The target is the DUF6017 domain-containing protein from Lachnospiraceae, and the sequence shown may be only one domain of it.

Target sequence: MVKETVDYESLEVTHHDDMRQVDEIVNLIVETVMCKNDKILIASNWYPASLVKKKFLMLTYSHIEYVLHCMRGNTSKVKNIKKHLLAALFNAPSTMNGYYQAEVNHDMPGLVR

Starting binder, a minibinder of 85 residues: GKEIKDLSEESKQKLILQLYIYRRMIRLIVEKGPGKPKKTIMKLLKKVREKAAKRLGEEFGVSEKSLLELLEEMIEEVKEAKKSR

Structure prediction before any mutation:
């Protein structure tokens, strides 16, 4: 289910060399969705698990690609990579749309209006 | 489902953003596809088109048929742009 939602087969083509990182992300999504706790800690805040699971089940190919892009510049803080990935995945739907909206504005300035 | 032209301007802008994101995905599949069987790439693009049309049709209340046609045109444009480079 999660692999189908994120179009894992597409990631194997477009990000062939990053599949170790893709697998880590997919596994974290699965662990989170299967979590039995009532709340999940994300970026020092407790959230209802049902909310986090719902958000994670809506993640798509582009959200995974965006998270891969974001993590490329963060090479030094390995002691809690799961914490960083969890926060990035949780925020990806909102931060990704803002990122791509800025890219659309830059590449197609006439469409901003 | 409604037609795209019947959406509010806010909904049109949100849909345009999602279509831009899907176009980027389609472009990468086409660009990274050399070295893979053509049938594999065609099947992948067909799946992406079908999933995108269903997802966006549900999210925006738009005809899935209209989105399938738009995404097919988008896929063909991406293929043609690669050939022209």
């Amino acid at each position: 289910m999660v692999k189908e939602t994120v179009d894992y087969e597409s990631l194997e083509v477009t990000h062939h060399d990053d599949m170790r990182q893709v697998d880590e992300i997919v596994n974290l999504i699965v662990e989170t969705v299967m979590c039995k706790n009532d709340k999940i800690l994300i970026a020092s805040n407790w959230y209802p698990a049902s909310l986090v699971k719902k958000k994670f089940l809506m993640l798509t190919y582009s959200h995974i690609e965006y998270v891969l892009h974001c993590m490329r510049g963060n090479t030094s803080k390995v002691k809690n990579i799961k914490k960083h990935l969890l926060a990035a995945l949780f925020n990806a739907p909102s931060t990704m749309n803002g990122y791509y909206q800025a890219e659309v504005n830059h590449d197609m300035p006439g469409l901003v209006r | 489902g409604k037609e795209i032209k019947d959406l509010s301007e806010e909904s049109k802008q949100k849909l345009i953003l999602q279509l831009y994101i899907y176009r980027r995905m389609i472009r990468l599949i086409v660009e990274k596809g050399p070295g893979k069987p053509k049938k594999t790439i065609m099947k992948l693009l067909k799946k992406v088109r079908e999933k995108a049309a269903k997802r966006l049709g549900e999210e925006f209340g738009v005809s899935e048929k209209s989105l399938l046609e738009l995404l097919e045109e988008m896929i063909e444009e991406v293929k043609e742009a690669k050939k022209s480079r």

Every structure here is computed, and each effect reported rests on how a structure prediction model scores the interface; nothing has been measured.

### L17R/L44A

The first candidate changes two binder leucines, L17 on helix 1 and L44 on helix 2, and the pair is predicted to be strongly deleterious. In the starting design, L17 packs against target residues N97, Y100 and Q101, while L44 packs against E9, S10 and V13. With both changes the model no longer places the binder with confidence, so no new contacts can be read. A likely reason is that arginine brings charge, and alanine too little bulk, to places filled by leucine. The two effects cannot be separated, and the starting design remains the working design.

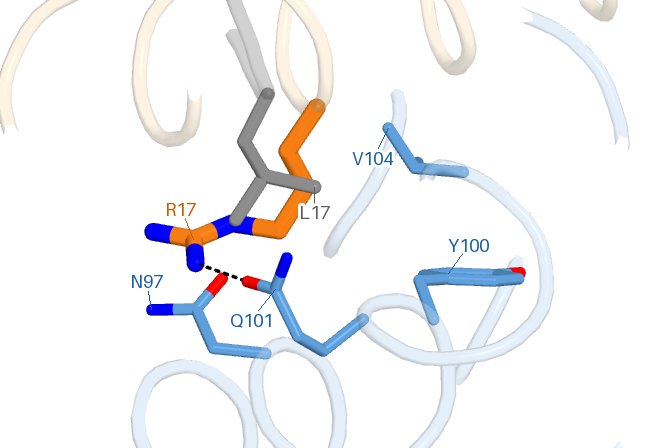
L17R beside target residues N97, Y100, Q101 and V104, with the old side chain in gray, the new one in orange and the target in blue. Dashes in these pictures mark polar contacts in a single prediction; the text follows the consensus of the predictions, so the two can differ.

### K32W/L44N

Here K32, near the end of helix 1, becomes tryptophan and L44 becomes asparagine. This candidate, too, is predicted to be strongly deleterious, and the working design stands. K32 lies along target residues V13 and T14, and L44 also reaches V13, so both changes affect neighboring parts of the interface. The predicted complex loses its definition. Asparagine is more polar than leucine and probably a poorer partner for V13, but the tryptophan may be equally to blame.

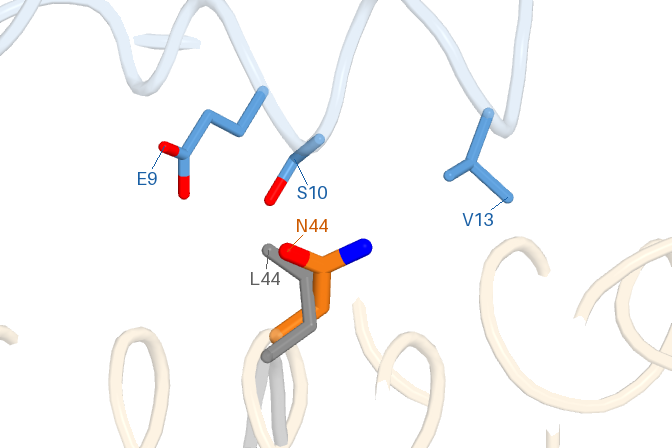
L44N, laid onto the earlier design's pose, beside target residues E9, S10 and V13.

### M25H/I29N

Two helix 1 residues one turn apart change together: M25, which packs against target D7 and Y61, and I29, which packs against T14. The result is predicted to be strongly deleterious, and neither change is kept. The model finds no reliable arrangement for the new side chains. Both replacements are more polar than the originals, which may weaken the packing, but the pair does not show which position matters more.

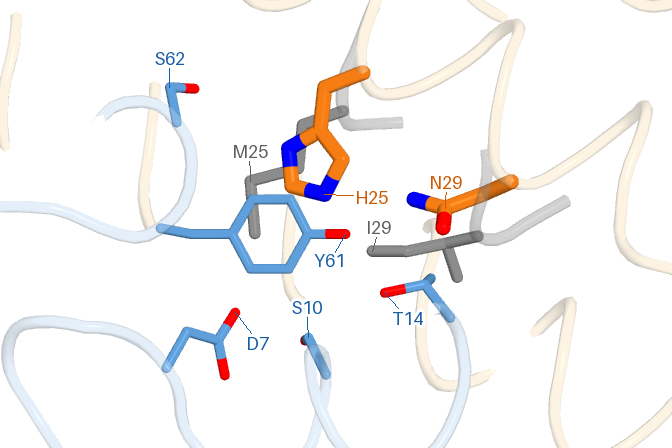
M25H and I29N beside target residues D7, S10, T14, Y61 and S62.

### L28I/I29H

L28 and I29 are adjacent on helix 1, and both pack against target T14. Changing them to isoleucine and histidine is predicted to be strongly deleterious, so the working design is again unchanged. The binding pose becomes uncertain, leaving no contacts to compare. L28I keeps a hydrophobic side chain of the same size, whereas I29H introduces a polar ring; the second looks the more disruptive, though only as an inference.

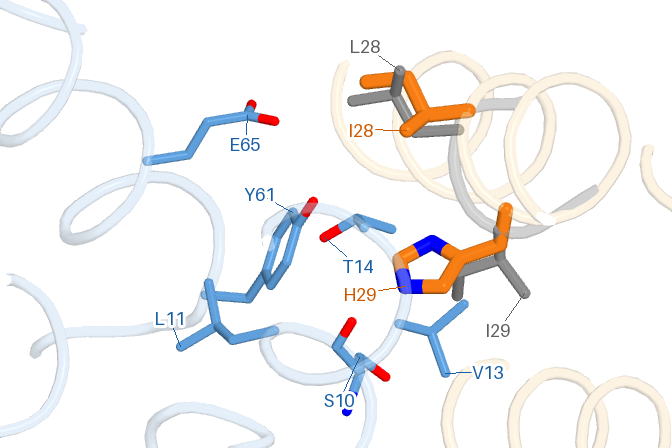
L28I and I29H, laid onto the earlier design's pose, beside target residues S10, L11, V13, T14, Y61 and E65.

### L17M/K51R

This candidate pairs a change at L17 with one at K51 on helix 2, and is predicted to be neutral. Methionine keeps the packing on target Y100 and Q101 and exchanges N97 for V104. Arginine keeps the salt bridges that K51 makes with E4 and D7, but loses the hydrogen bond to the backbone of E4. Both replacements preserve the character of the original side chain, hydrophobic in one case and positive in the other, which probably explains the small effect. With no gain, they are not carried forward.

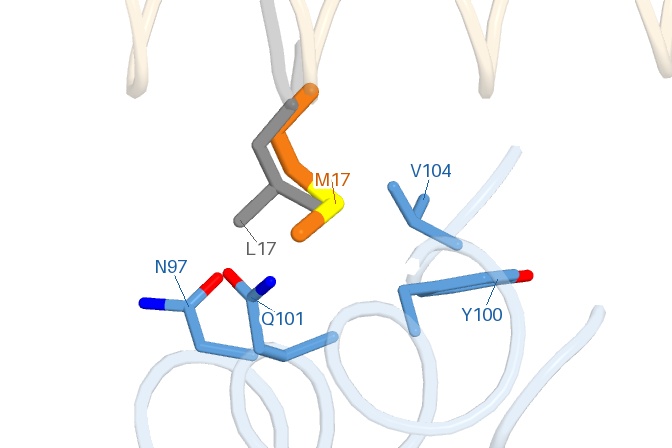
L17M beside target residues N97, Y100, Q101 and V104.

### M25Q

Changed alone, M25 to glutamine is predicted to be beneficial, and the change enters the working design. The methionine packs against target D7 and Y61. The glutamine still packs against Y61 and adds hydrogen bonds to D7 and S10. Nearby, binder I16 now packs against V112 and R24 against E65. The likely advantage is a polar side chain facing polar and acidic neighbors.

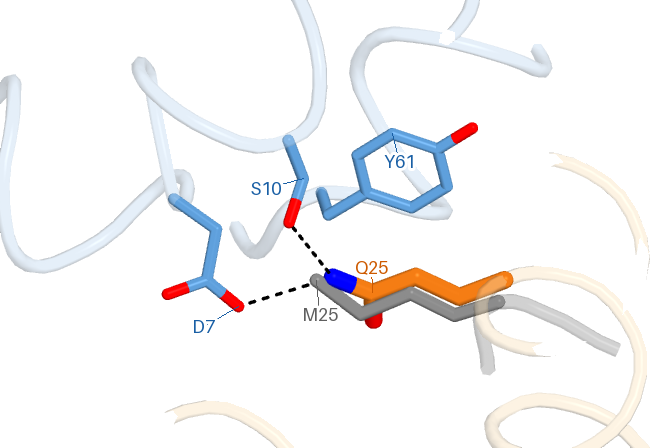
M25Q beside target residues D7, S10 and Y61.

### I29Q/K51Y

With Q25 in place, I29 becomes glutamine and K51 becomes tyrosine. The combination is predicted to be strongly deleterious and is dropped. I29 had packed against target T14, while K51 had held salt bridges to E4 and D7 and a hydrogen bond to the E4 backbone. None of these survives in a trustworthy pose. Tyrosine has no positive charge to offer the two acids, a plausible cause, although I29Q may contribute.

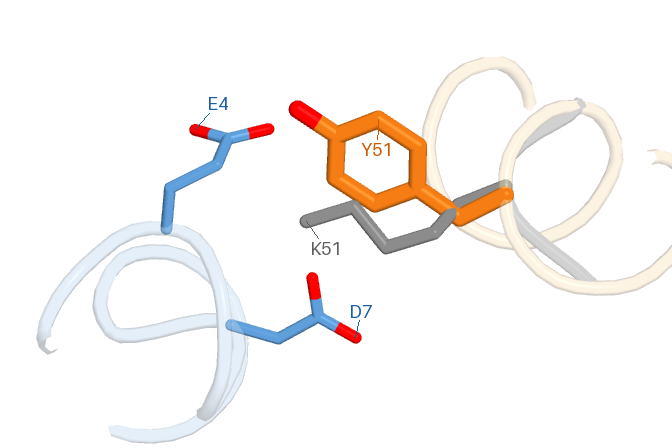
K51Y, laid onto the earlier design's pose, beside target residues E4 and D7.

### L17F/Q25L

This candidate puts phenylalanine at L17 and leucine at Q25, and is predicted to be strongly deleterious; the working design keeps L17 and Q25. F17 retains target N97 and Y100 and even adds V104. L25 packs against Y61 but forfeits the hydrogen bonds to D7 and S10. R24 gains a salt bridge with E103 while losing its hydrogen bond to Y100. The loss of polar contacts at position 25 is the clearer suspect, but the phenylalanine cannot be cleared.

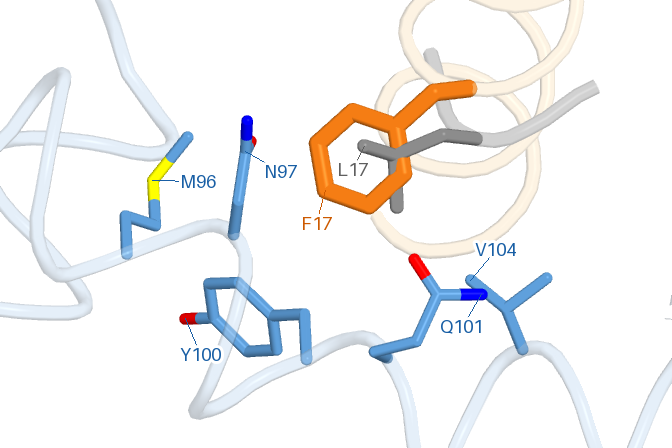
L17F beside target residues M96, N97, Y100, Q101 and V104.

### I16R/I21L

Two isoleucines on helix 1 change here, I16 to arginine and I21 to leucine. Together they are predicted to be beneficial, and both are carried forward. R16 still packs against target V112 and adds a hydrogen bond to its backbone. L21 keeps M96 and Y100 and also reaches S62. Binder Q13 gains a hydrogen bond to N105, and L17 shifts its packing from Y100 to V104. Arginine's length and polarity may let it do two jobs at once, but how the gain divides between the changes is unknown.

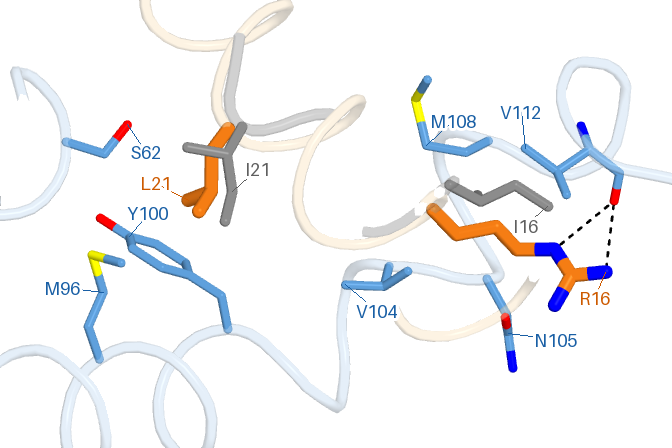
I16R and I21L beside target residues S62, M96, Y100, V104, N105, M108 and V112.

### Q25F

Phenylalanine at position 25, tested alone, is predicted to be strongly deleterious, so Q25 stays. The aromatic ring packs against target D7, S10 and Y61, so the site is still filled, but both hydrogen bonds are gone. On helix 2, I41 also loses its packing on V13. The likely lesson is that contact alone does not replace polar pairing with D7 and S10.

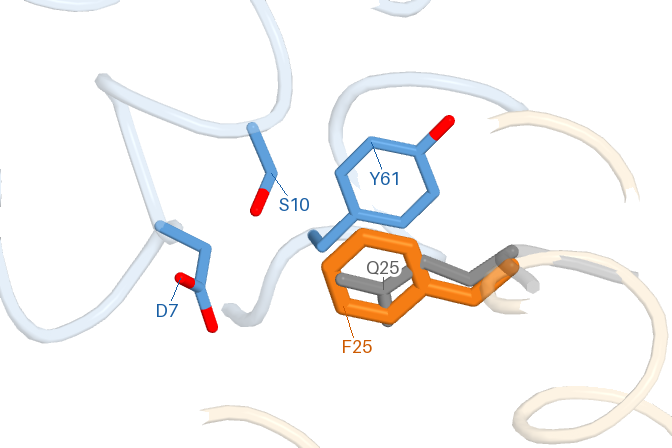
Q25F beside target residues D7, S10 and Y61.

### L70I

L70 lies on helix 3 and packs against target L111. Its change to isoleucine is predicted to be neutral, and the working design keeps leucine. I70 makes only marginal contact with L111, so this contact probably contributes little.

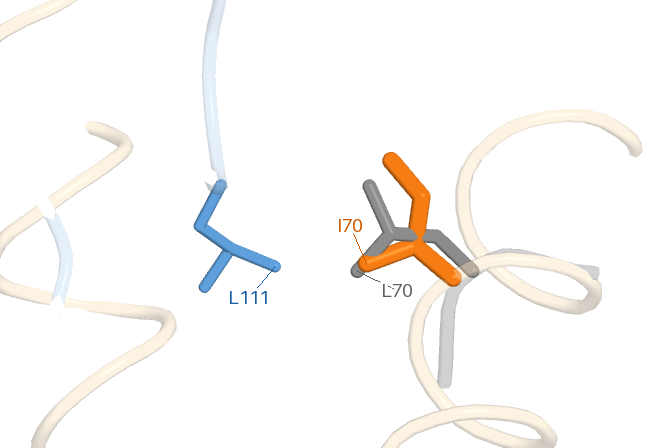
L70I beside target residue L111.

### I29N/G33A

I29 becomes asparagine while G33, one turn further along helix 1, becomes alanine. The pair is predicted to be neutral and is not adopted. N29 exchanges a purely hydrophobic contact with target T14 for a hydrogen bond to S10 and packing on S10, V13 and T14. A33, like G33, has only slight contact with V13. The new polar contact may offset the lost hydrophobic side chain.

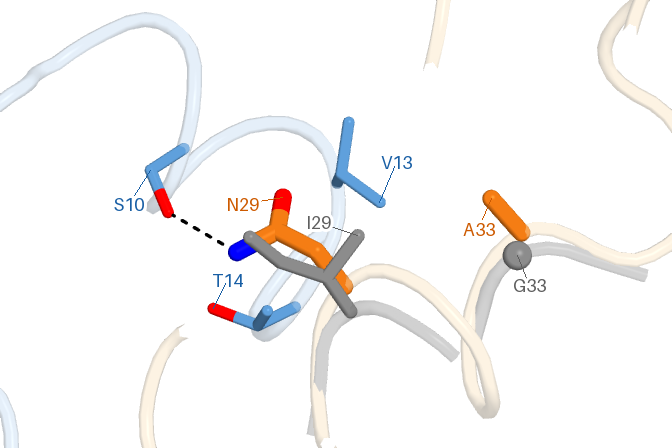
I29N and G33A beside target residues S10, V13 and T14.

### Q25I/R55Q

Isoleucine replaces Q25, and glutamine replaces R55 on helix 2. This candidate is predicted to be strongly deleterious, leaving the working design as it was. I25 packs against target Y61 but cannot form the hydrogen bonds to D7 and S10, and R24 loses its own to Y100. R55 had only a marginal contact with T60, which Q55 does not hold. The loss at position 25 is therefore the likelier cause, though the pair does not prove it.

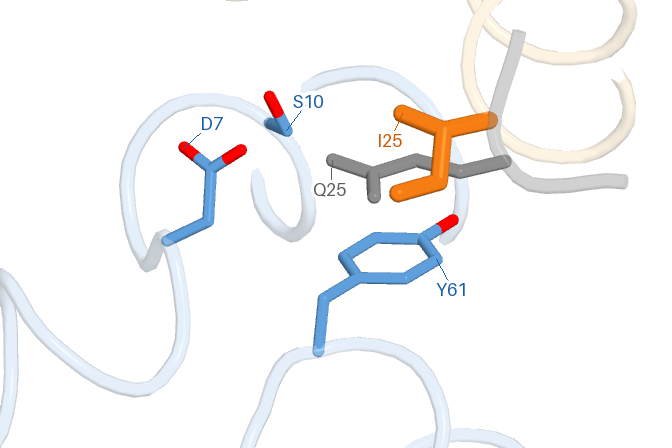
Q25I beside target residues D7, S10 and Y61.

### L28M

Methionine at L28 is predicted to be neutral, and leucine is retained. L28 packs against target T14 and E65; M28 keeps T14 but not E65, and K51 loses its hydrogen bond to the E4 backbone. The two side chains are both hydrophobic and similar in size, which fits the small effect.

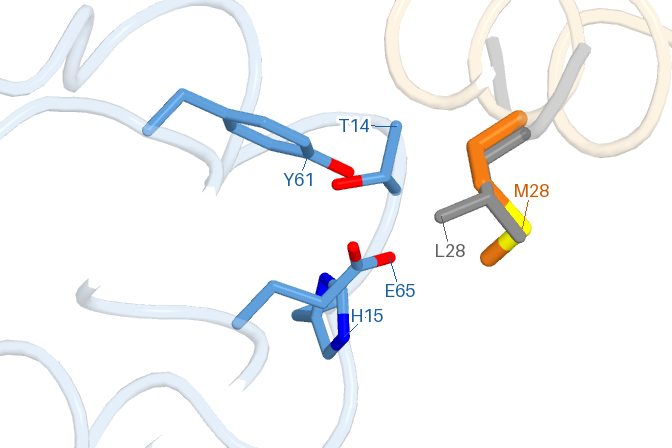
L28M beside target residues T14, H15, Y61 and E65.

### Q25K/K32G

Lysine replaces Q25 and glycine replaces K32. The pair is predicted to be beneficial, and both changes join the working design. K25 gives up the hydrogen bonds to target D7 and S10, but forms a salt bridge with D7 and packs on D7 and Y61. G32 has little left of the former packing on V13 and T14, while K36 now packs against V13. Opposite charges at K25 and D7 offer a plausible reason, though the share due to K32G is unresolved.

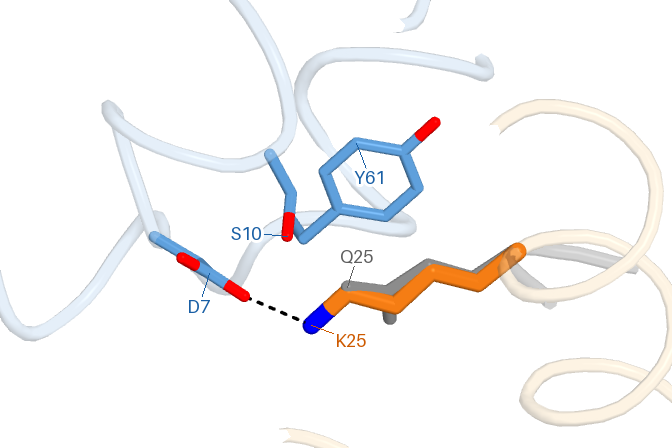
Q25K beside target residues D7, S10 and Y61.

### K36R/K51R

Two lysines become arginines, K36 in the loop after helix 1 and K51 on helix 2. The candidate is predicted to be deleterious, and neither change is kept. Locally it looks favorable: R36 keeps target V13 and adds a hydrogen bond to the E12 backbone, and R51 forms a salt bridge with D7. Elsewhere, K12 loses its hydrogen bond to the R113 backbone, L21 its packing on M96, and R24 its hydrogen bond to Y100. These losses may outweigh the gains, but the contacts do not settle it.

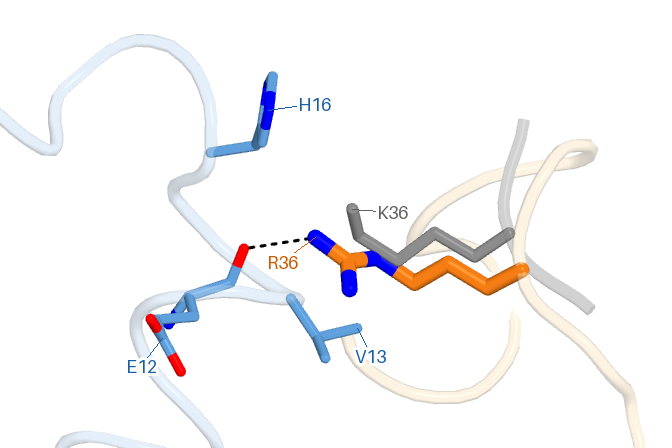
K36R beside target residues E12, V13 and H16.

### The final design

The last working design is the best overall. It differs from the start by I16R, I21L, M25K and K32G, and is predicted to be far better, with a confidently modelled interface.

Final binder: GKEIKDLSEESKQKLRLQLYLYRRKIRLIVEGGPGKPKKTIMKLLKKVREKAAKRLGEEFGVSEKSLLELLEEMIEEVKEAKKSR

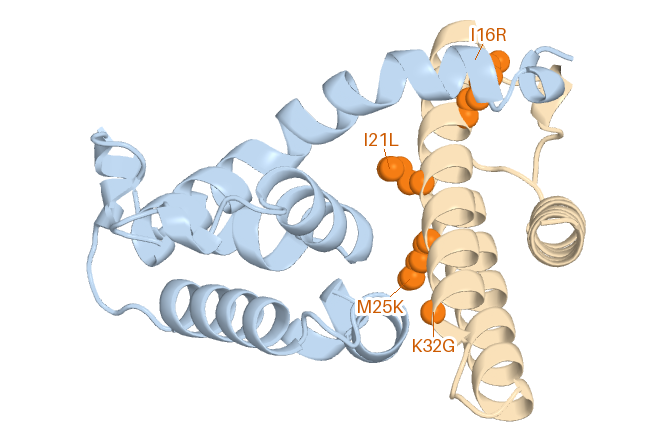
The whole final complex, with the target in pale blue, the binder in pale orange and the side chains that differ from the start as orange spheres.

### What this target wants from a binder

The predictions favor a binder whose helix 1 carries most of the interface, with helix 2 in support. Position 25 gives the clearest lesson. Beside D7, S10 and Y61 it favors a long side chain that is polar or positively charged: glutamine improves on methionine by itself, and lysine does better still, though alongside K32G. Phenylalanine fails alone, and leucine and isoleucine fail in pairs, so a purely hydrophobic side chain is best avoided here.

Around Y100, the modelled interface uses leucine at 17 and 21. Methionine at 17 appears tolerable, while arginine and phenylalanine appear only in failing pairs. At 16, arginine suits V112, with the caveat that it arrived together with I21L.

Near V13 and T14, position 28 accepts leucine or methionine. Position 29 is less clear: asparagine is neutral beside G33A, but histidine, glutamine and an earlier asparagine all occur in failing pairs. Leucine at 44 is the cautious choice, since alanine and asparagine both fail, each with a partner change.

The target's acids favor positive partners, as in the modelled salt bridges from R24 to E65, K25 to D7 and K47 to E9. More contacts at one position are not enough, however: K36R/K51R adds some and is still predicted to be worse.